# Nanobody substitutions against a TfoX N-terminal domain

This site poses a problem of mixed chemistry: methionines and aromatic rings need close nonpolar packing, while the lysines around them need water or polar partners. The target is a TfoX N-terminal domain-containing protein from Bacteroidota, and the binder is a 126-residue nanobody. All structures and binding effects here come from computation, with nothing measured.

Target sequence: MTKAEEFFIQLTSEIPEVERGKMFGSLCMKTPNGKSAAMFWKDNIVVKLSKELSEEALSLEGTKLFEPMEGKPMKEWVQIPFKHKDKWKKFAIISVASVQILKKKVQGKKKK

Starting nanobody: QVQLQESGGGLVAAGGSLRLSCAASGNISSIFIVGWYRQAPGKERELVASILGSGNADYADSVKGRFTISRDNAKNTVYLAMASLKPEDTAVYYCAAARDSPGLFDDLGESDFGYWGQGTQVTVSS

Predicted complex (target, then binder):
């Protein structure tokens, strides 16, 4: 377990309204609606940010759009290196706020 | 374009093992996720295992510890090793692939997979 992974675990415990989960063997922060707001990926945090906040985050050295498949970056998902760990909490909280208002997939609402 | 072909299904006694193969053709370098679904008679298809191009995998609770998904990039093939098989595992098993990372953070569903194999029958006898 790397120092970055330990930091991500501790960070998850500090953020309200999330629980630690896993996606594809990677640690993630799950909101009550069942969606992931952050993921630990190769000593980075991956978070969902608006266009404006993505541009702010991308100004940090080594930060880039999350690109799980080479040549296909995911818009709105930003990968932030551990060297910017002092920024991780801020962006994680923003991502949680953004993700938790999204509609739960196939959840119990009957009508449109 | 991606074409998928499953193999390795068959009849096996409870407690036995099988290994399914999913051979991919076409532009394999564009495949982001491969998943194994199964459909038992009268039931909806369910995702039992999935694997990213990086080798990271996920499993349904019903198969954790018994099934292992793996990927051989050199052979463009994804495997599902099934151990400690139970009669409840009897189903048609489908390989499915997605070229893009659709809804990765929003829970995967069948509509996220654009390519499907024909299926291979697995029958576990008691």
């Amino acid at each position: 377990m790397t120092k970055a992974e330990e930091f991500f675990i501790q960070l998850t415990s500090e953020i309200p309204e999330v629980e630690r989960g896993k996606m594809f063997g990677s640690l993630c922060m799950k909101t009550p609606n069942g969606k992931s707001a952050a993921m630990f990926w190769k000593d980075n945090i991956v978070v969902k940010l608006s266009k404006e906040l993505s541009e702010e985050a991308l100004s940090l050295e080594g930060t880039k759009l999350f690109e799980p498949m080479e040549g296909k970056p995911m818009k709105e998902w930003v990968q932030i290196p551990f060297k910017h760990k002092d920024k991780w909490k801020k962006f994680a909280i923003i991502s949680v706020a953004s993700v938790q208002i999204l509609k739960k997939k196939v959840q119990g609402k009957k009508k449109k | 374009q991606v074409q998928l072909q499953e193999s390795g299904g068959g009849l096996v006694a409870a407690g036995g093992s099988l290994r399914l193969s999913c051979a991919a053709s076409g532009n394999i370098s564009s495949i982001f996720i491969v998943g194994w679904y199964r459909q038992a008679p009268g039931k909806e298809r369910e995702l039992v295992a999935s694997i990213l191009g990086s080798g990271n995998a996920d499993y349904a609770d019903s198969v954790k510890g018994r099934f292992t998904i793996s990927r051989d990039n050199a052979k463009n093939t994804v495997y599902l090793a099934m151990a400690s098989l139970k009669p409840e595992d009897t189903a048609v098993y489908y390989c499915a692939a997605a070229r893009d990372s659709p809804g990765l953070f929003d829970d995967l569903g069948e509509s996220d997979f654009g390519y499907w194999g024909q299926g291979t029958q697995v029958t576990v006898s008691s």

Numbering is sequential along each chain and follows no antibody scheme. At the start, binder F105 in CDR3 lies against target M23, S36, M39, F66, M74 and W77. Binder I33, L52, D58, L104 and L108 surround target F24, and CDR3 aspartates pair with target lysines.

Each mutant is built on and compared with the baseline, the best design so far. Substitutions are always in the binder.

## S54T and D107N

S54 in CDR2 rests on target W41. D107 in CDR3 forms a salt bridge with target K30 and a backbone hydrogen bond to target K105. Computed binding goes up, and this mutant becomes the baseline. T54 adds a contact with target P68, plausibly through its extra methyl, while N107 hydrogen-bonds to K30 and keeps the backbone bond. Either substitution could be responsible.

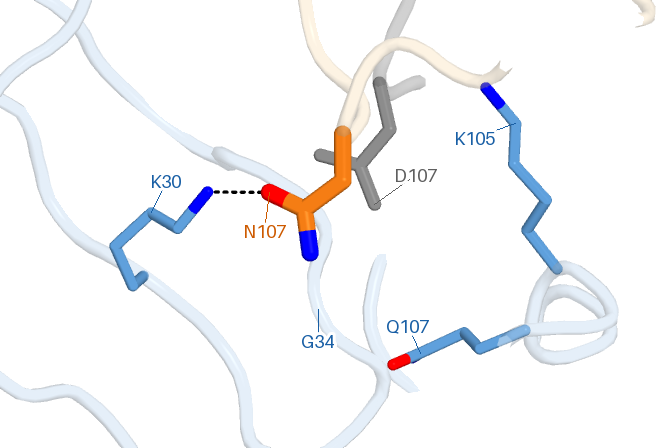
D107N near target K30, G34, K105 and Q107, with the old side chain gray, the new one orange and target residues blue. In every panel, a dashed line is a polar contact in that particular model; only those that persist from model to model count as bonds in the text.

## F32Y and S111I

F32 in CDR1 lies against target M69 and K72, while S111 in CDR3 has no stable contact. The pair is expected to hurt badly, and no reliable complex is predicted. A hydroxyl may suit the methionine contact poorly, or isoleucine may disturb CDR3.

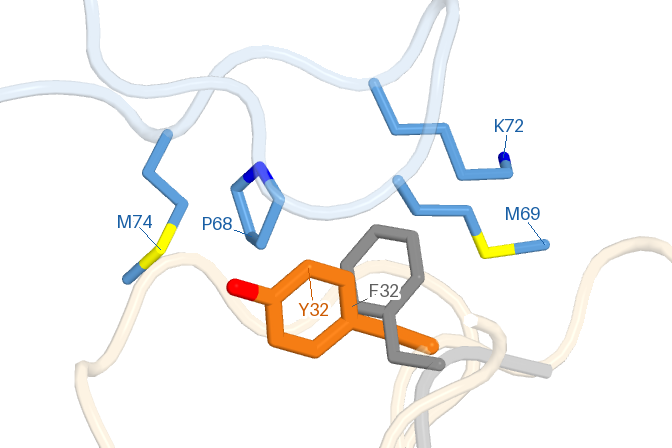
F32Y with target P68, M69, K72 and M74.

## N56Q and S101L

N56 in CDR2 touches target W41, and S101 in CDR3 touches target M74. The mutant scores below the baseline. Its placement is uncertain, so no contacts explain the loss, although both larger side chains could crowd the interface.

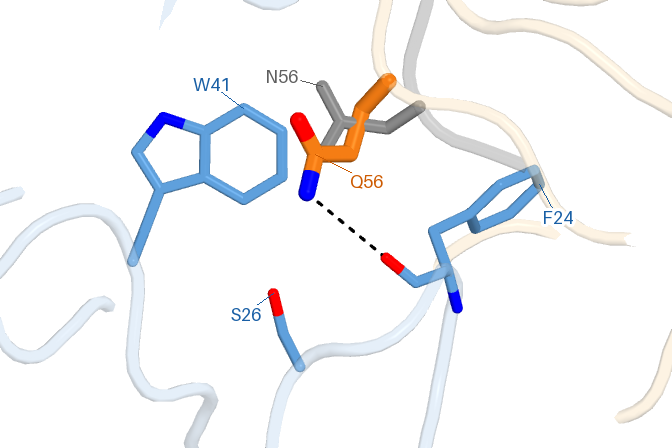
N56Q with target F24, S26 and W41.

## R99E

R99 in CDR3 has no lasting contact with the target. Reversing its charge leaves computed binding about the same, and the baseline stays. E99 only grazes target K72, apparently too loosely for the opposite charges to matter.

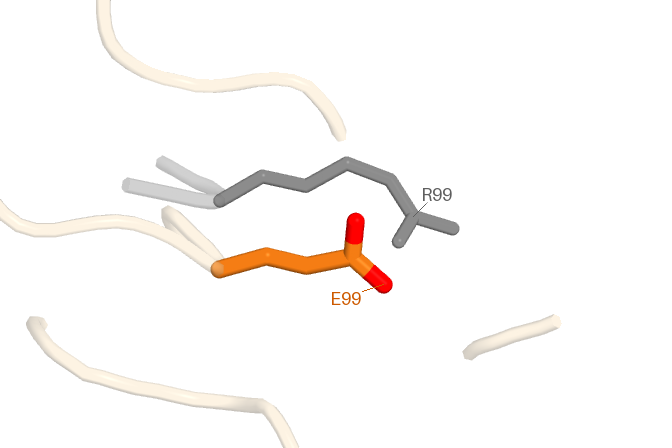
R99E, with no target residue close enough to draw.

## N56L and L104M

N56 rests on target W41, while L104 in CDR3 spans target M23, F24, F66, P68 and M74. The pair is computed to be unfavorable. The binder shifts, with L56 on target F24 and W41 and M104 now on target K48 and W77. Binder F105 loses its backbone hydrogen bond to target S36, and new polar contacts elsewhere seem not to compensate for the disturbed core.

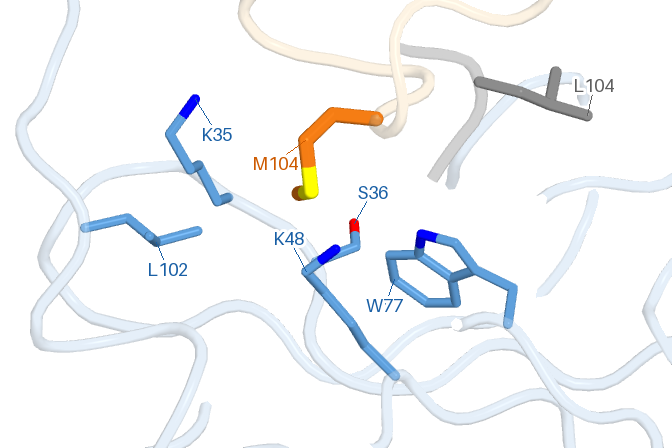
L104M near target K35, S36, K48 and W77, with the old binder laid onto the new pose.

## F32Y, N56S, S101A and S111I

F32 contacts target M69 and K72, N56 target W41, and S101 target M74; S111 has no regular partner. Computed binding goes down sharply, and no dependable pose emerges. F32Y and S111I recur here, casting suspicion on that pair without separating them.

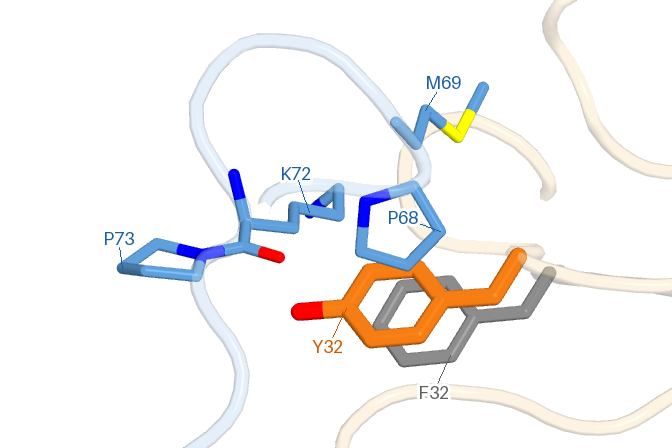
F32Y with target P68, M69, K72 and P73.

## S101P

S101 sits against target M74. Proline here is expected to help, and the mutant becomes the baseline. P101 touches both target K72 and M74, and binder G103 gains a backbone hydrogen bond to target W77, although binder L104 leaves target M23 and F24. The ring probably supplies compact nonpolar surface while restraining CDR3.

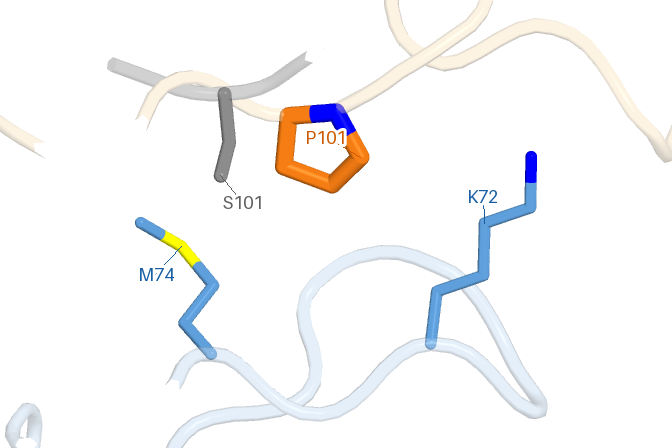
S101P with target K72 and M74.

## A57T, R99E, P102G and N107G

A57 in CDR2 brushes target F24 and G25. In CDR3, R99 brushes target M69 and K72, P102 brushes target M74, and N107 hydrogen-bonds to target K30 and K105. This combination scores below the baseline. G107 loses both bonds, E99 has no steady partner, and T57 and G102 remain marginal. The lost bonds and a loop loosened by two glycines are plausible causes.

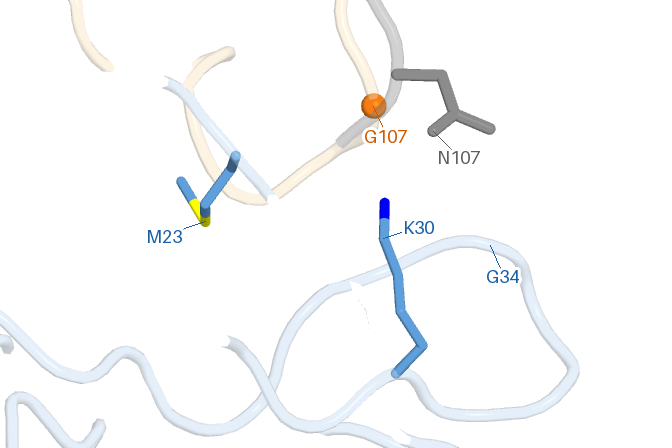
N107G with target M23, K30 and G34.

## G109R

G109 in CDR3 lies just within reach of target K105. Arginine is computed to be strongly unfavorable, and the binder finds no clear placement. With the rest of the loop as it stands, a bulky cation may be hard to fit near that lysine.

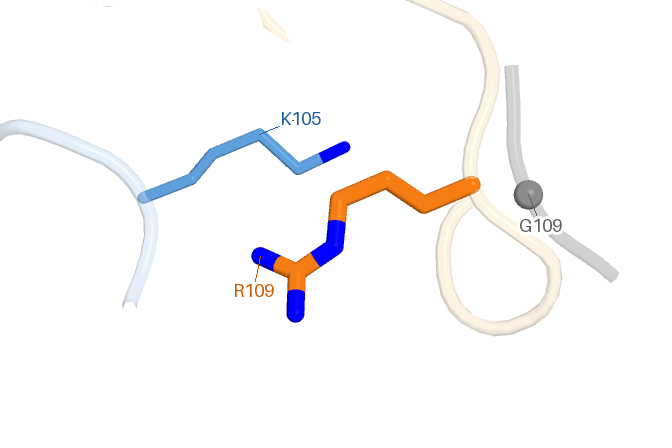
G109R with target K105.

## R99E and D100E

R99 skims target M69 and K72, and its CDR3 neighbor D100 forms a salt bridge with that lysine. Computed binding goes down steeply. E99 makes no steady contact, E100 only grazes K72, and binder I33 and D58 stop packing against target F24. The extra methylene may misplace the carboxylate in this loop.

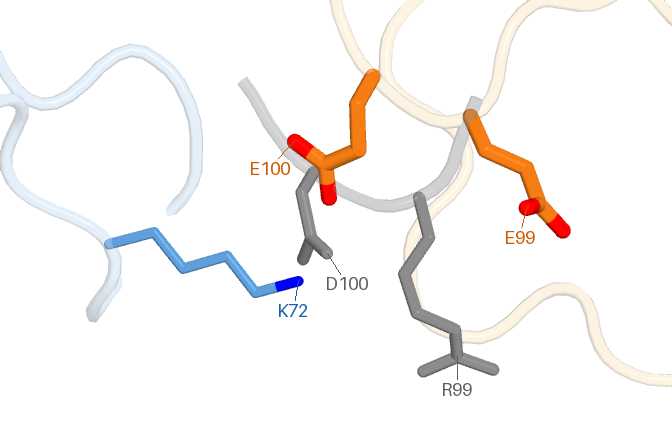
R99E and D100E with target K72.

## S30R, L52Y, D106L and L108Y

S30 in CDR1 is marginally in contact with target M69 and K72. L52 in CDR2 covers target F24 and W41, while in CDR3, D106 pairs with target K35 and L108 touches target F24. The set is expected to hurt severely and yields no trustworthy pose. Removing a salt bridge and crowding F24 with two tyrosines could both contribute.

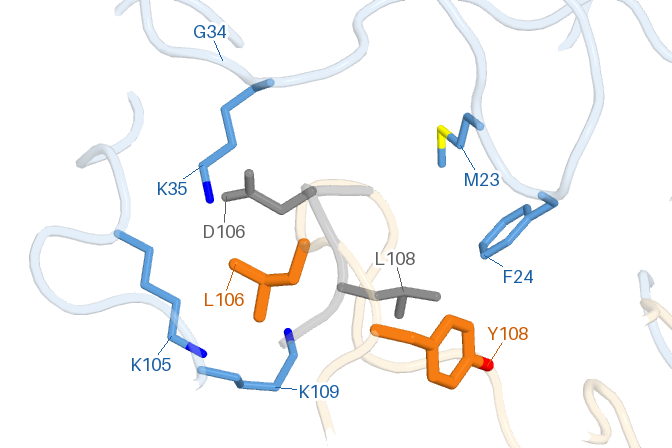
D106L and L108Y with target M23, F24, G34, K35, K105 and K109.

## L52W and D58R

L52 lies on target F24 and W41, and D58, also in CDR2, on target F24 and G25. The mutant scores far below the baseline, with its docking unresolved. Both replacements are much larger, suggesting limited room around F24, and arginine also brings positive charge toward a lysine-rich target.

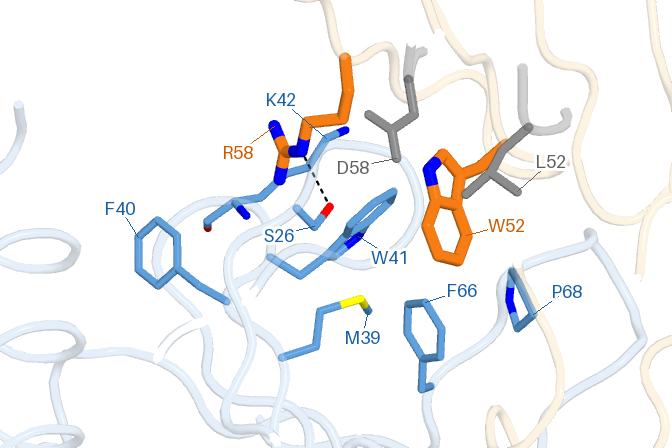
L52W and D58R with target residues including S26, M39, W41 and F66.

## S29M, S30N, G103P and L108E

S29 and S30 in CDR1 lightly touch target M69, with S30 also near target K72. G103 bonds through its backbone to target W77, and L108 contacts target F24. The combination is computed to be very unfavorable, leaving no convincing complex. Proline might distort the loop, and glutamate is a poor match for a phenyl ring.

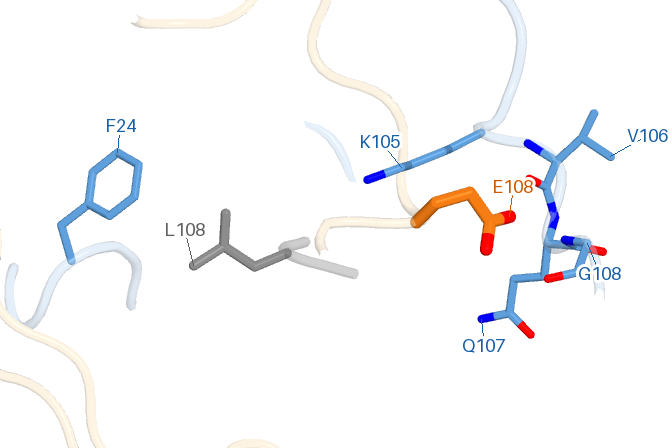
L108E near target F24 and K105 through G108, with the mutant laid onto the earlier design's pose.

## A57L, D106N, N107E and D112N

A57 skims target F24 and G25. In CDR3, D106 and D112 form salt bridges with target K35 and K105, respectively, and N107 hydrogen-bonds to target K30 and K105. Computed binding goes down a long way, and no pose is well supported. Neutralizing both aspartates may cost more than the new glutamate returns.

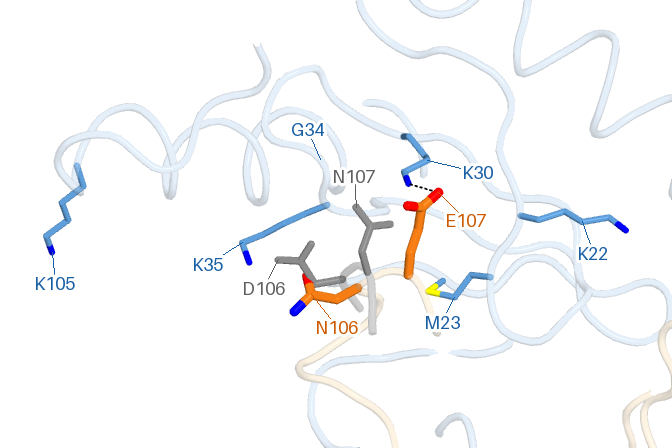
D106N and N107E with target residues including K30, K35 and K105.

## D100G

D100 holds the salt bridge to target K72. Glycine is expected to hurt greatly. G100 has no stable contact, the binder moves, and binder F32 and T54 lose target F24 and W41, respectively. Both the missing charge and the added flexibility could be responsible.

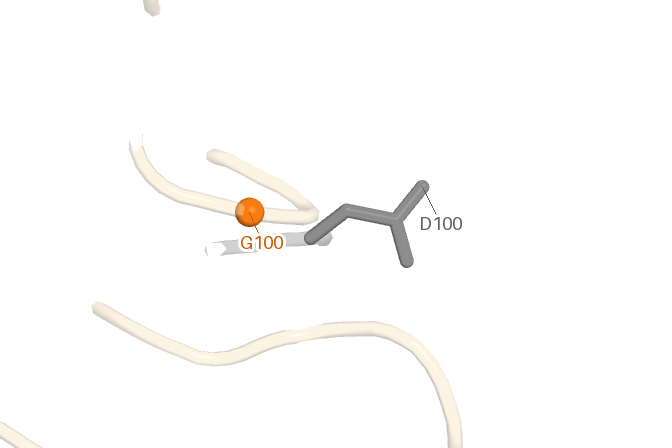
D100G, with the old binder laid onto the new pose and no target residue close enough to draw.

## S30G and G109Q

S30 brushes target M69 and K72, and G109 brushes target K105. This mutant scores far below the baseline. G30 remains marginal, Q109 has no steady partner, and the pose shifts, taking binder L52 off target W41. The slight contacts at the substituted positions do not explain so large a loss.

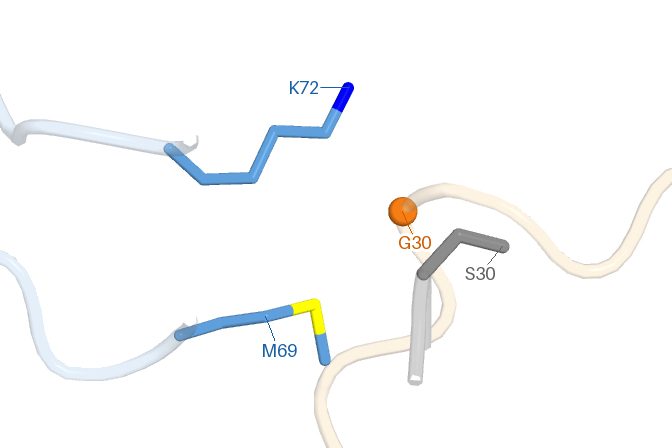
S30G near target M69 and K72, with the old binder laid onto the new pose.

## R99E, D100E, G103D and G109R

R99 skims target M69 and K72, D100 pairs with K72, G103 hydrogen-bonds to target W77, and G109 grazes target K105. Computed binding goes up substantially, making this the new baseline. In a shifted pose, E99 makes a backbone hydrogen bond to K72, and binder N56 gains one to the backbone of target F24. E100 only skims K72, D103 only skims target M74 and W77, and R109 has no steady partner.

G109R alone and R99E with D100E are each expected to hurt badly, so the effects are not additive. G103D is the only new ingredient, but it is never tried alone. The four may together favor a different CDR3 shape.

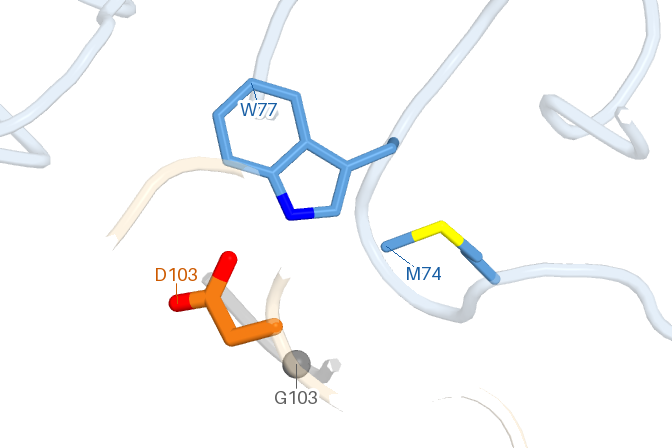
G103D with target M74 and W77.

## S50T, N56S, P102L and F105G

S50 in CDR2 grazes target F24, N56 contacts target F24 and W41, and P102 skims target M74. F105 fills the hollow lined by target M23, M39, V46, F66, M74 and W77. The set is computed to be highly unfavorable, with no credible pose. Losing the phenyl ring is the likeliest cause, though it is not isolated.

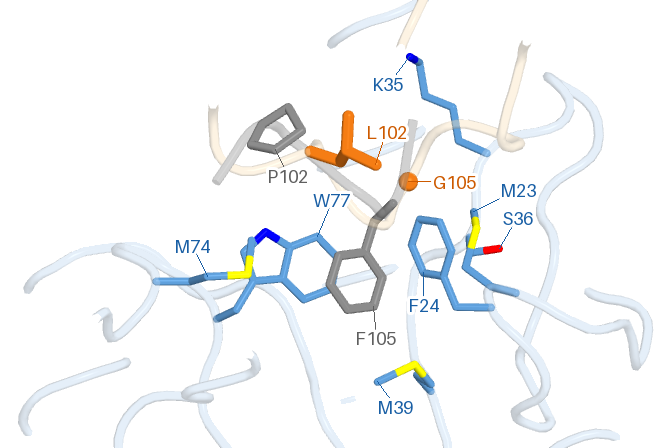
F105G and P102L with target residues including M23, M39, M74 and W77.

## What the target wants from a binder

The best design carries S54T, R99E, D100E, S101P, G103D, D107N and G109R. It scores far above the starting nanobody, and its interface is predicted with confidence.

Best design: QVQLQESGGGLVAAGGSLRLSCAASGNISSIFIVGWYRQAPGKERELVASILGTGNADYADSVKGRFTISRDNAKNTVYLAMASLKPEDTAVYYCAAAEEPPDLFDNLRESDFGYWGQGTQVTVSS

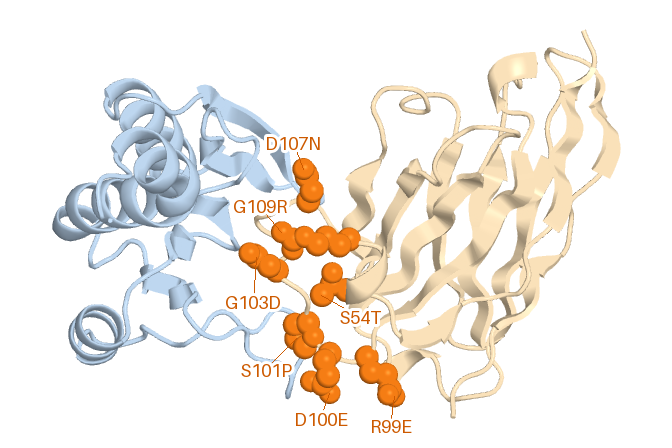
The whole final complex, with the target pale blue, the binder pale orange and side chains that differ from the start as orange spheres.

The predictions favor an aromatic anchor at binder position 105, seated in the methionine-rich hollow and hydrogen-bonded through its backbone to target S36. Target F24 suits moderate-sized aliphatic neighbors, binder I33, L52 and L104, with binder N56 and D58 bonding to its backbone. Binder F32, T54 and P101 supply nonpolar surface along target P68, M69, K72 and M74, and only the proline's predicted benefit is shown by a single substitution.

At the rim, the models favor an acid at binder 106 for target K35 and backbone hydrogen bonds from binder S30 and E99 to target K72. They argue against adding bulk around target F24, shrinking the anchor or stripping acids from CDR3, though most of this evidence comes from combined substitutions. Binder E99, E100, D103 and R109 are best kept together, since their predicted advantage appears only as a set.